# Substitutions in a minibinder against glutathione peroxidase

The target was a glutathione peroxidase from Pseudomonadota, possibly a single domain of the full protein. Enzymes of this family typically reduce peroxides.

Target sequence: MNRAPTLALPLAAWLLLAPGGAQAAGFCAGLDSYKVNPIVGGAPIDLCRLDAKAVLLVNTASACGFTPQYEGLEKLNQRYARDGLRIVGLPANDFGAQERGSNQQIAEFCKVNYGVTFTVGEKLTVPIRRDPLYAQLVRISGKAPQWNFHKYLLSADGRVQSFDSNVTPQSRELVQAIEVALKPAAR

Starting sequence of the 68-residue minibinder: MTDEELLEEMARLLNEEGPEAYYRFFEEHRPEILEAFRRAQDDPDPENSPQVRTMRRLRAYYEREARR

The two are predicted to dock like this:
Amino acid sequence: MNRAPTLALPLAAWLLLAPGGAQAAGFCAGLDSYKVNPIVGGAPIDLCRLDAKAVLLVNTASACGFTPQYEGLEKLNQRYARDGLRIVGLPANDFGAQERGSNQQIAEFCKVNYGVTFTVGEKLTVPIRRDPLYAQLVRISGKAPQWNFHKYLLSADGRVQSFDSNVTPQSRELVQAIEVALKPAAR
Amino acid sequence: MTDEELLEEMARLLNEEGPEAYYRFFEEHRPEILEAFRRAQDDPDPENSPQVRTMRRLRAYYEREARR
Repeated sequence: MNRAPTLALPLAAWLLLAPGGAQAAGFCAGLDSYKVNPIVGGAPIDLCRLDAKAVLLVNTASACGFTPQYEGLEKLNQRYARDGLRIVGLPANDFGAQERGSNQQIAEFCKVNYGVTFTVGEKLTVPIRRDPLYAQLVRISGKAPQWNFHKYLLSADGRVQSFDSNVTPQSRELVQAIEVALKPAAR
Repeated sequence: MTDEELLEEMARLLNEEGPEAYYRFFEEHRPEILEAFRRAQDDPDPENSPQVRTMRRLRAYYEREARR
């Protein structure tokens, strides 16, 4: 004889969470805040509230074989900043100890050798793999930085694309990805 | 020194003598090394450029050292 019934688990009420000011379209991979202190001084820049269409995030070093990529990054800045691209360089000493200078020395180096005008943050003071933004970028993209000048392209829709260190700023792969990320939505 | 000799010496210093020796050599030869780095950027075989070869050597070394 069948026993009746029943499961009557109460339906948990779905919490309707309104997206706050830190929506999925922020450029900080879903963090509540990620502030970059410009190496040249000035107010911090919160990547979660950045007015941009795409962010190109690059871990940098001053004494690396790839350091000349600063020139190509500045060319991307000059070409695409008005279209909504924001480039953010984050100096890090993790890979080969190739960023040993002080923040003042790094700022001077970028200005004198490459005329950099895009945002360069103060040097990371924790290992890059423990940086909260990089942890999220690795989780989303499946790719961790393996050397200096690794690049992440963060799109307004929350997509994260990873580019290895040897992918130059002028490479067709990267330029096309930037142009796609900057396109208005087709309507 | 040729560009290849500069880049190989940079890799050797970091791998065998450590970051202080590497950075001292870099500072001592800064304009020459930066120009060598710039020229290497334009290598027609980008998968095997001097920069990529140096990166692979140094990355593998530091990953082994981190496991010790």

The site on the target centered on the loop from S62 to G65 and the following helix, which carried F66, T67, P68, Q69 and E71. Around these lay the helical residues F109 and Y114 and loops bearing G96, Q98 and R100, Q146 and W147, and S165, N166 and T168. The binder faced this surface with its second and third helices.

Every structure and every effect on binding described here was computed rather than measured. Each step was compared with the parent sequence, meaning the best design up to that point, and all substitutions were made in the binder.

## Step 1: E20→K

E20→K greatly reduced predicted binding. In the parent sequence, E20 on helix 2 formed a salt bridge with target R100, whereas the lysine variant could not be placed reliably on the target. Reversing the charge probably turned an attraction into a repulsion between positive side chains.

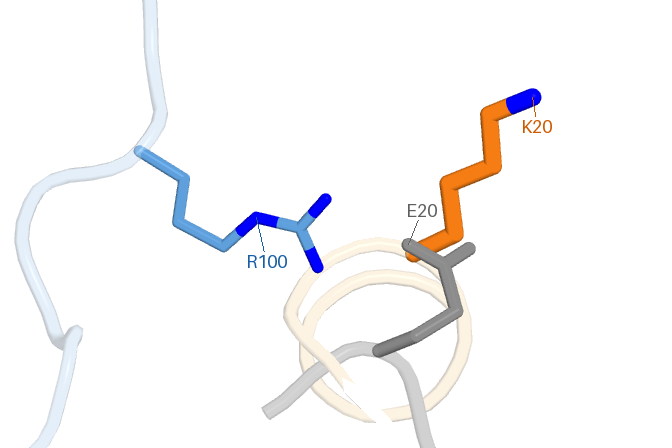
E20→K overlaid on the parent pose, with the old side chain in gray, the new one in orange and target R100 in blue. Throughout, dashed lines are the polar contacts of just the one model drawn; only those that persist from model to model count as bonds in the text.

## Step 2: R30→E

Predicted binding was reduced by R30→E. The arginine, on helix 2, had rested against target F109, and the variant's position was too uncertain to assign new contacts. Arginine can lay its long side chain along an aromatic ring, something the shorter, negatively charged glutamate probably did less well.

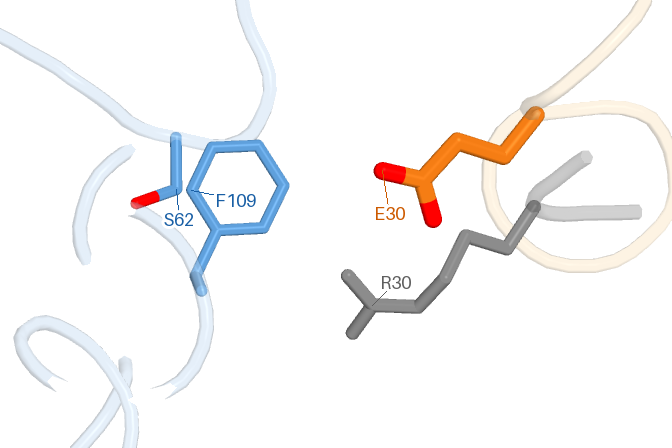
R30→E beside target S62 and F109.

## Step 3: E20→V + F26→L + R59→N

Together, E20→V + F26→L + R59→N reduced predicted binding sharply. Beforehand, binder E20 had paired with target R100, binder F26 had touched target A63, and R59 on helix 3 had lain against target Q146 and W147. No dependable complex emerged afterward. Valine cannot form a salt bridge, and the other replacements were smaller than the originals, so any of them could have contributed.

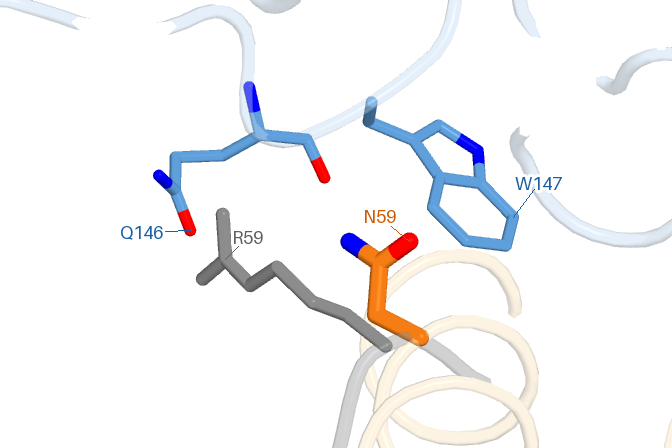
R59→N superimposed on the parent pose, near target Q146 and W147.

## Step 4: P19→W + F37→L + Q41→K

A large reduction in predicted binding followed P19→W + F37→L + Q41→K. Along binder helix 2, P19 had only grazed target R100, F37 had covered target G65 and P68, and Q41 had also met that proline. The variant had no clear placement. Glycine and proline offer a shallow surface that suits a flat ring, so losing F37 may have mattered, but its effect could not be separated from the added bulk and charge.

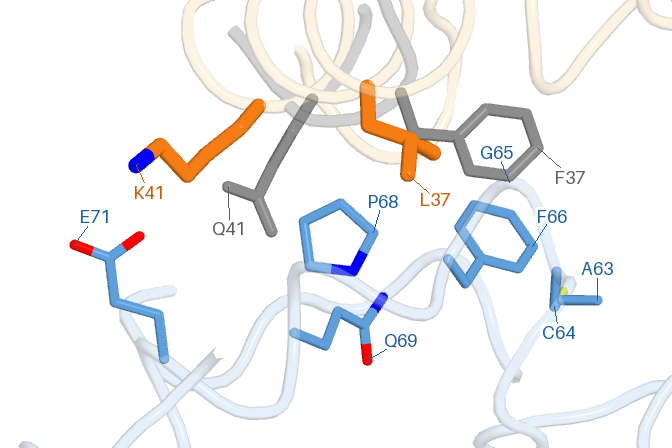
F37→L and Q41→K on the parent pose, with target A63 to F66, P68, Q69 and E71.

## Step 5: Y22→L + Q51→S + M55→I

With Y22→L + Q51→S + M55→I, predicted binding was much reduced. Binder Y22 had hydrogen-bonded to target Q98 and the backbone of target A63. On helix 3, Q51 had bonded to the backbone of target G65, and M55 had leaned on target F66 and W147.

The new contacts could not be determined. Leucine lacks a hydroxyl, serine has less reach than glutamine, and isoleucine branches close to the backbone, which made each a plausible cause.

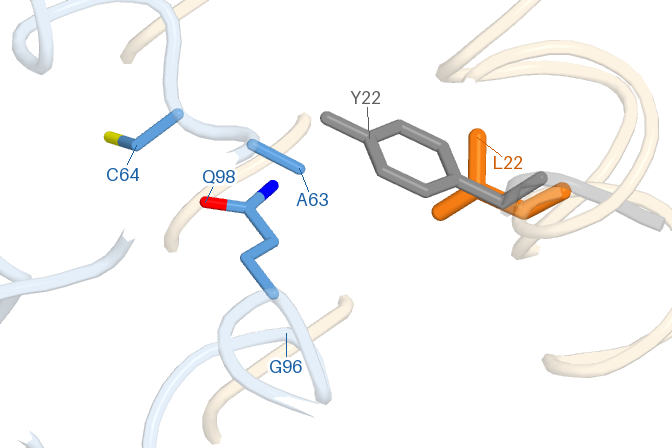
Y22→L laid over the parent pose, with target A63, C64, G96 and Q98.

## Step 6: R30→V

R30→V reduced predicted binding. The arginine's contact with target F109 had no identifiable replacement, since the modelled arrangement was unreliable. Valine is hydrophobic but short and branched, which suggested that a nonpolar side chain was insufficient here without reach.

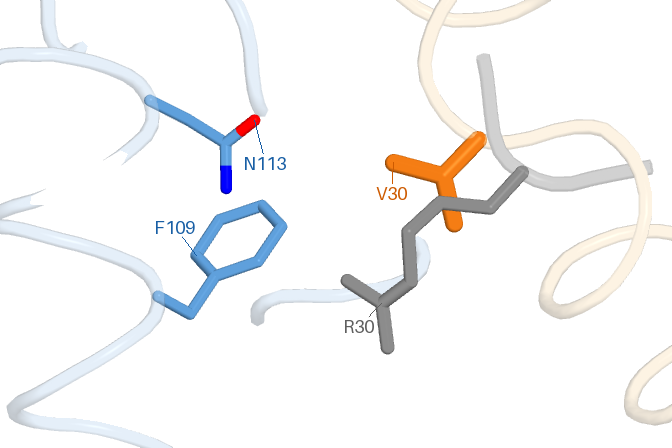
R30→V with target F109 and N113.

## Step 7: R30→F

Predicted binding was strongly reduced by R30→F. A phenylalanine might in principle have stacked against target F109 where the arginine had been, but no trustworthy pose was found. Taken with the glutamate and valine results, this suggested that the position preferred a long, flexible side chain to a shorter one or a rigid ring.

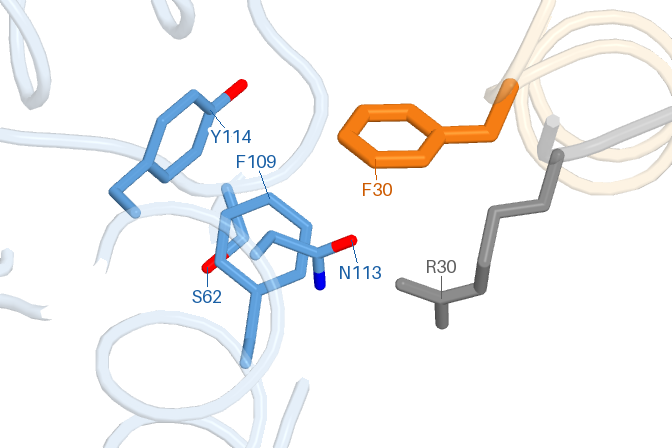
R30→F among target S62, F109, N113 and Y114.

## Step 8: Y22→E + Q41→R + R59→Y

The combination Y22→E + Q41→R + R59→Y greatly reduced predicted binding. It replaced the tyrosine bonded to target A63 and Q98, the glutamine beside target P68, and the arginine against target Q146 and W147. Charge changed at every substituted position, and without a credible model of the complex the loss could not be traced to any one of them.

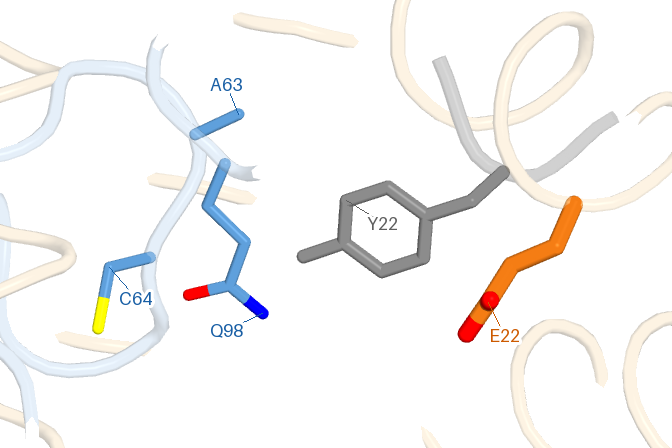
Y22→E overlaid on the parent pose, near target A63, C64 and Q98.

## Step 9: E20→W + F37→V + R59→Y

Predicted binding was again heavily reduced with E20→W + F37→V + R59→Y, and the binder's orientation was left uncertain. Tryptophan removed the charge that had paired with target R100, valine offered less surface to target G65 and P68, and tyrosine put a stiff ring where arginine had met target Q146 and W147. These changes may all have been costly, though none was tested alone.

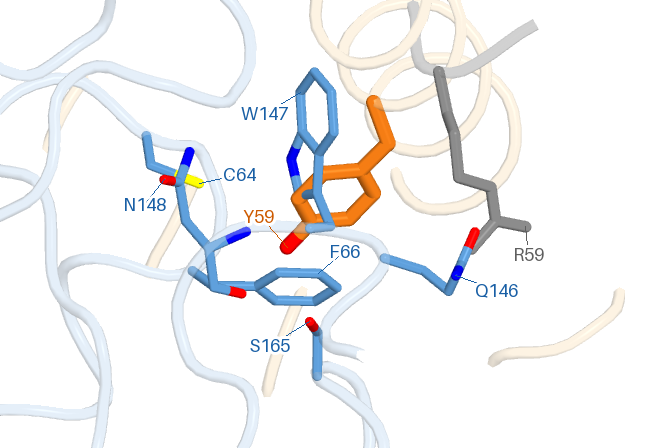
R59→Y on the parent pose, with target residues including F66, Q146, W147 and N148.

## Step 10: P46→T

On its own, P46→T produced a large reduction in predicted binding. P46 sat in the binder loop between helices 2 and 3 and only brushed target N166, while the threonine variant had no well-defined pose. So faint a contact did not explain the result, although a change in loop shape was possible. The starting design remained the parent sequence.

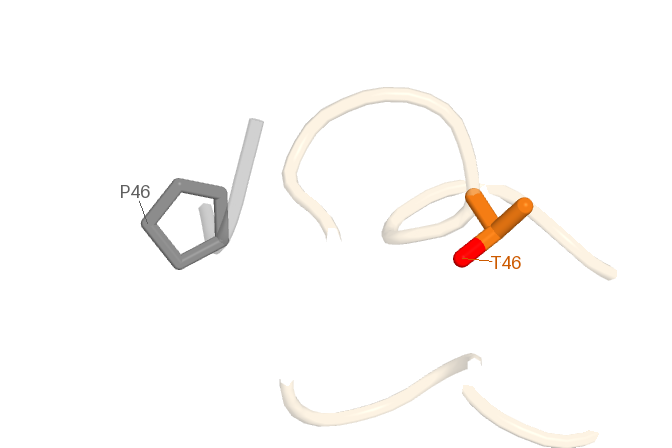
P46→T superimposed on the parent pose, with no target residue near enough to be drawn.

## Step 11: Q41→M

Q41→M improved predicted binding. Glutamine had touched target P68, and methionine kept that contact while extending to target Q69. The two side chains are similar in length, but methionine has no polar amide, so it probably sat more comfortably against the proline ring and the neighboring side-chain carbons. M41 was carried forward into the parent sequence.

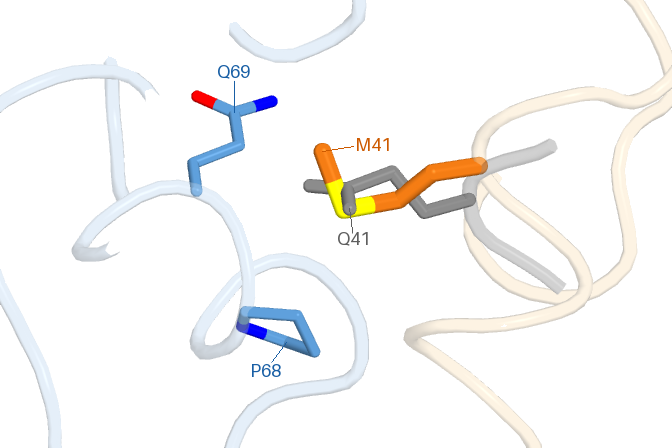
Q41→M beside target P68 and Q69.

## Step 12: V52→H

Relative to the new parent sequence, V52→H reduced predicted binding severely. V52 on helix 3 had nestled against target F66 in that model, whereas the histidine variant could not be positioned with confidence. A larger, more polar ring was probably a poor match for a space suited to a small hydrophobic group.

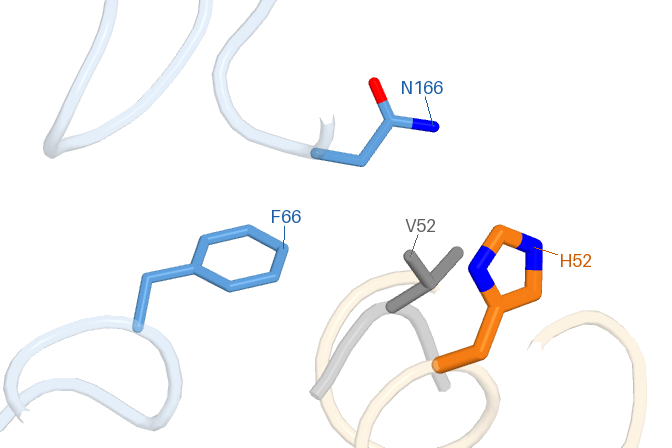
V52→H with target F66 and N166.

## Step 13: Y23→H + L34→E + F37→Y

Y23→H + L34→E + F37→Y left predicted binding greatly reduced. In the parent sequence, Y23 had hydrogen-bonded to the backbone of target G96 and lain against target Q98 and R100. Binder L34 had met target T67 and F109, and binder F37 had covered target G65 and P68.

No reliable contacts could be read from the variant. Putting a charge at position 34 and a hydroxyl at position 37 may have disturbed largely nonpolar packing, but the histidine could also have contributed.

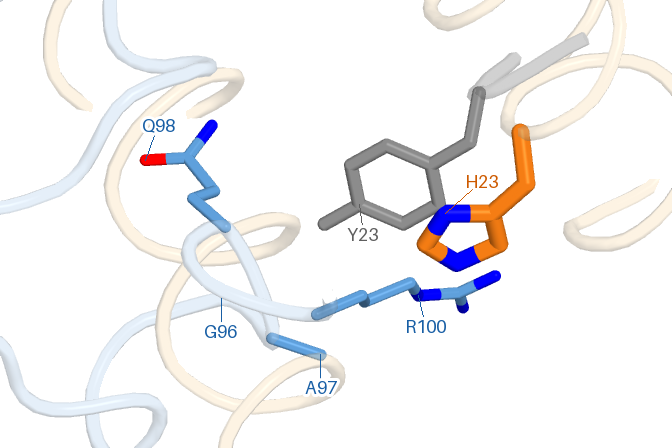
Y23→H laid over the parent pose, with target G96, A97, Q98 and R100.

## Step 14: L34→I

Predicted binding was reduced with L34→I. Leucine had contacted target T67 and F109, while isoleucine met target P68 instead. Elsewhere, binder F26 gained a contact with target C64, and binder Q51 lost its packing against target G65. Because leucine and isoleucine share size and hydrophobic character, the position of the branch was the likely cause.

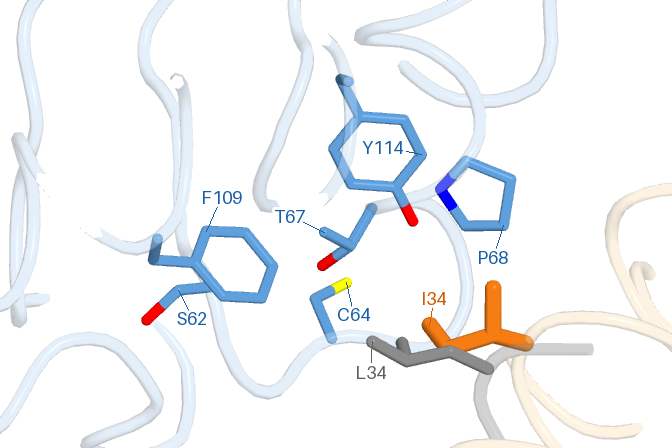
L34→I among target residues including T67, P68, F109 and Y114.

## Step 15: Y23→M

Y23→M greatly improved predicted binding. The tyrosine's hydrogen bond to the backbone of target G96 disappeared, and its packing against target Q98 and R100 gave way to only glancing contact with those residues and target A63.

The binder also shifted on the site. Its F26 now reached target C64, its L34 target P68, and its R38 target E71. In exchange, binder R30 and L34 left target F109, and binder Q51 stopped packing against target G65. Methionine's own contacts did not account for the gain, but removing the ring may have let helix 2 settle more favorably. M23 joined M41 in the parent sequence.

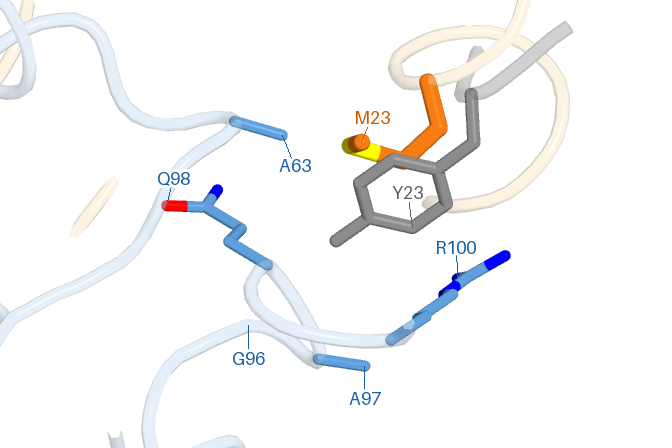
Y23→M with target A63, G96, A97, Q98 and R100.

## Step 16: V52→H

In the parent sequence carrying M23, V52→H once more reduced predicted binding sharply. Valine had touched target F66 and N166, and histidine retained only the latter. The pose moved, giving binder Y22 hydrogen bonds to target Q98 and the backbone of target A63. Meanwhile, binder F26 lost target C64, binder L34 lost target P68, and binder R30 lost a hydrogen bond to the backbone of target S62. The same outcome in both backgrounds supported the inference that histidine fitted poorly beside target F66.

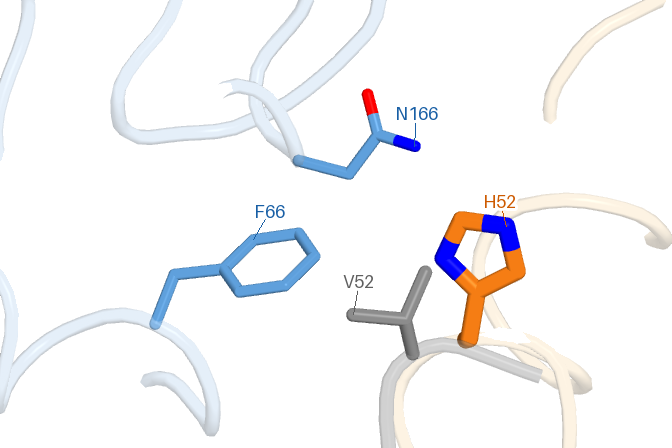
V52→H near target F66 and N166.

## Step 17: R30→M + P46→F + M55→Y

Predicted binding was improved by R30→M + P46→F + M55→Y. Binder R30 had bonded to the backbone of target S62 and touched target A63, whereas M30 lay against target F109, consistent with a preference for a long, flexible side chain. In the binder loop, P46 had met only target T168, while F46 also reached target F66 and N166. Binder Y55 kept methionine's contacts with target F66 and W147, gave up target G65, and added target S165 and N166.

Binder M41 also gained target T168, and binder E47 formed a hydrogen bond to target N166 and no longer lay near the like-charged target E173. Binder F37 lost target P68, and binder R38 lost target E71. The new rings plausibly covered the surface around target F66 more fully, but no single substitution could be credited. All three were kept.

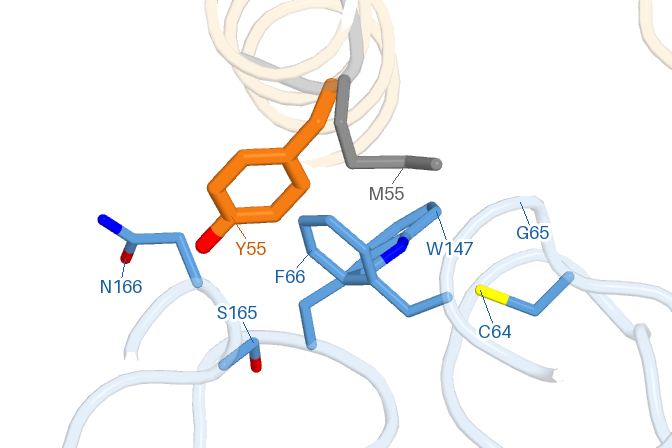
M55→Y with target C64, G65, F66, W147, S165 and N166.

## The final design: Y23→M + R30→M + Q41→M + P46→F + M55→Y

The design from step 17 was the best overall. Its predicted binding was greatly improved over the start, and its interface was modelled with confidence.

Final sequence: MTDEELLEEMARLLNEEGPEAYMRFFEEHMPEILEAFRRAMDDPDFENSPQVRTYRRLRAYYEREARR

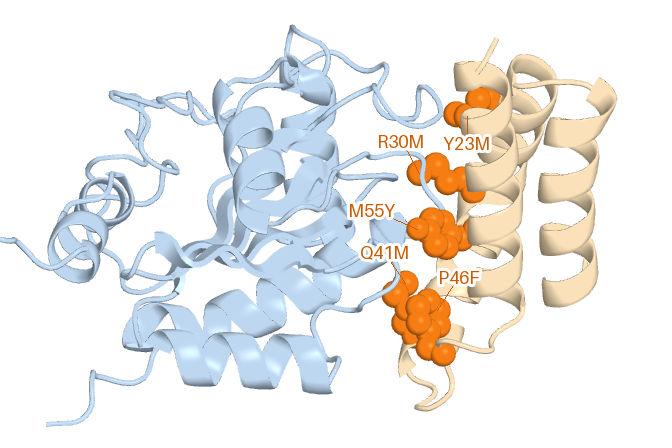
The whole final complex, with the target in pale blue, the binder in pale orange and the side chains that differ from the start as orange spheres.

## What the predictions favored

Along binder helix 2, the predictions favored a mostly hydrophobic face: F26 against target A63 and C64, F37 against target G65 and F66, and L34, R38 and M41 around target P68. Flexible methionine was preferred to tyrosine at position 23 and glutamine at position 41, each shown by a single substitution, and it was accommodated at position 30 beside target F109. An acidic residue at position 20 complemented target R100.

In the binder loop and helix 3, the favored design placed aromatic rings at positions 46 and 55 against target F66 and N166, although these were introduced only in combination. A small valine at position 52 and a hydrogen-bonding glutamate at position 47 also met target N166, while binder Y55, R59 and Y62 gathered around target W147.

The predictions argued against lysine at binder position 20, glutamate, valine or phenylalanine at 30, isoleucine at 34, threonine at 46 and histidine at 52. Replacements of binder Y22, F26, F37 and R59 appeared only in unfavorable combinations, so the case for preserving each was weaker. Overall, they favored well-fitted nonpolar and aromatic side chains with the salt bridge to target R100 retained, even where a hydrogen bond was given up.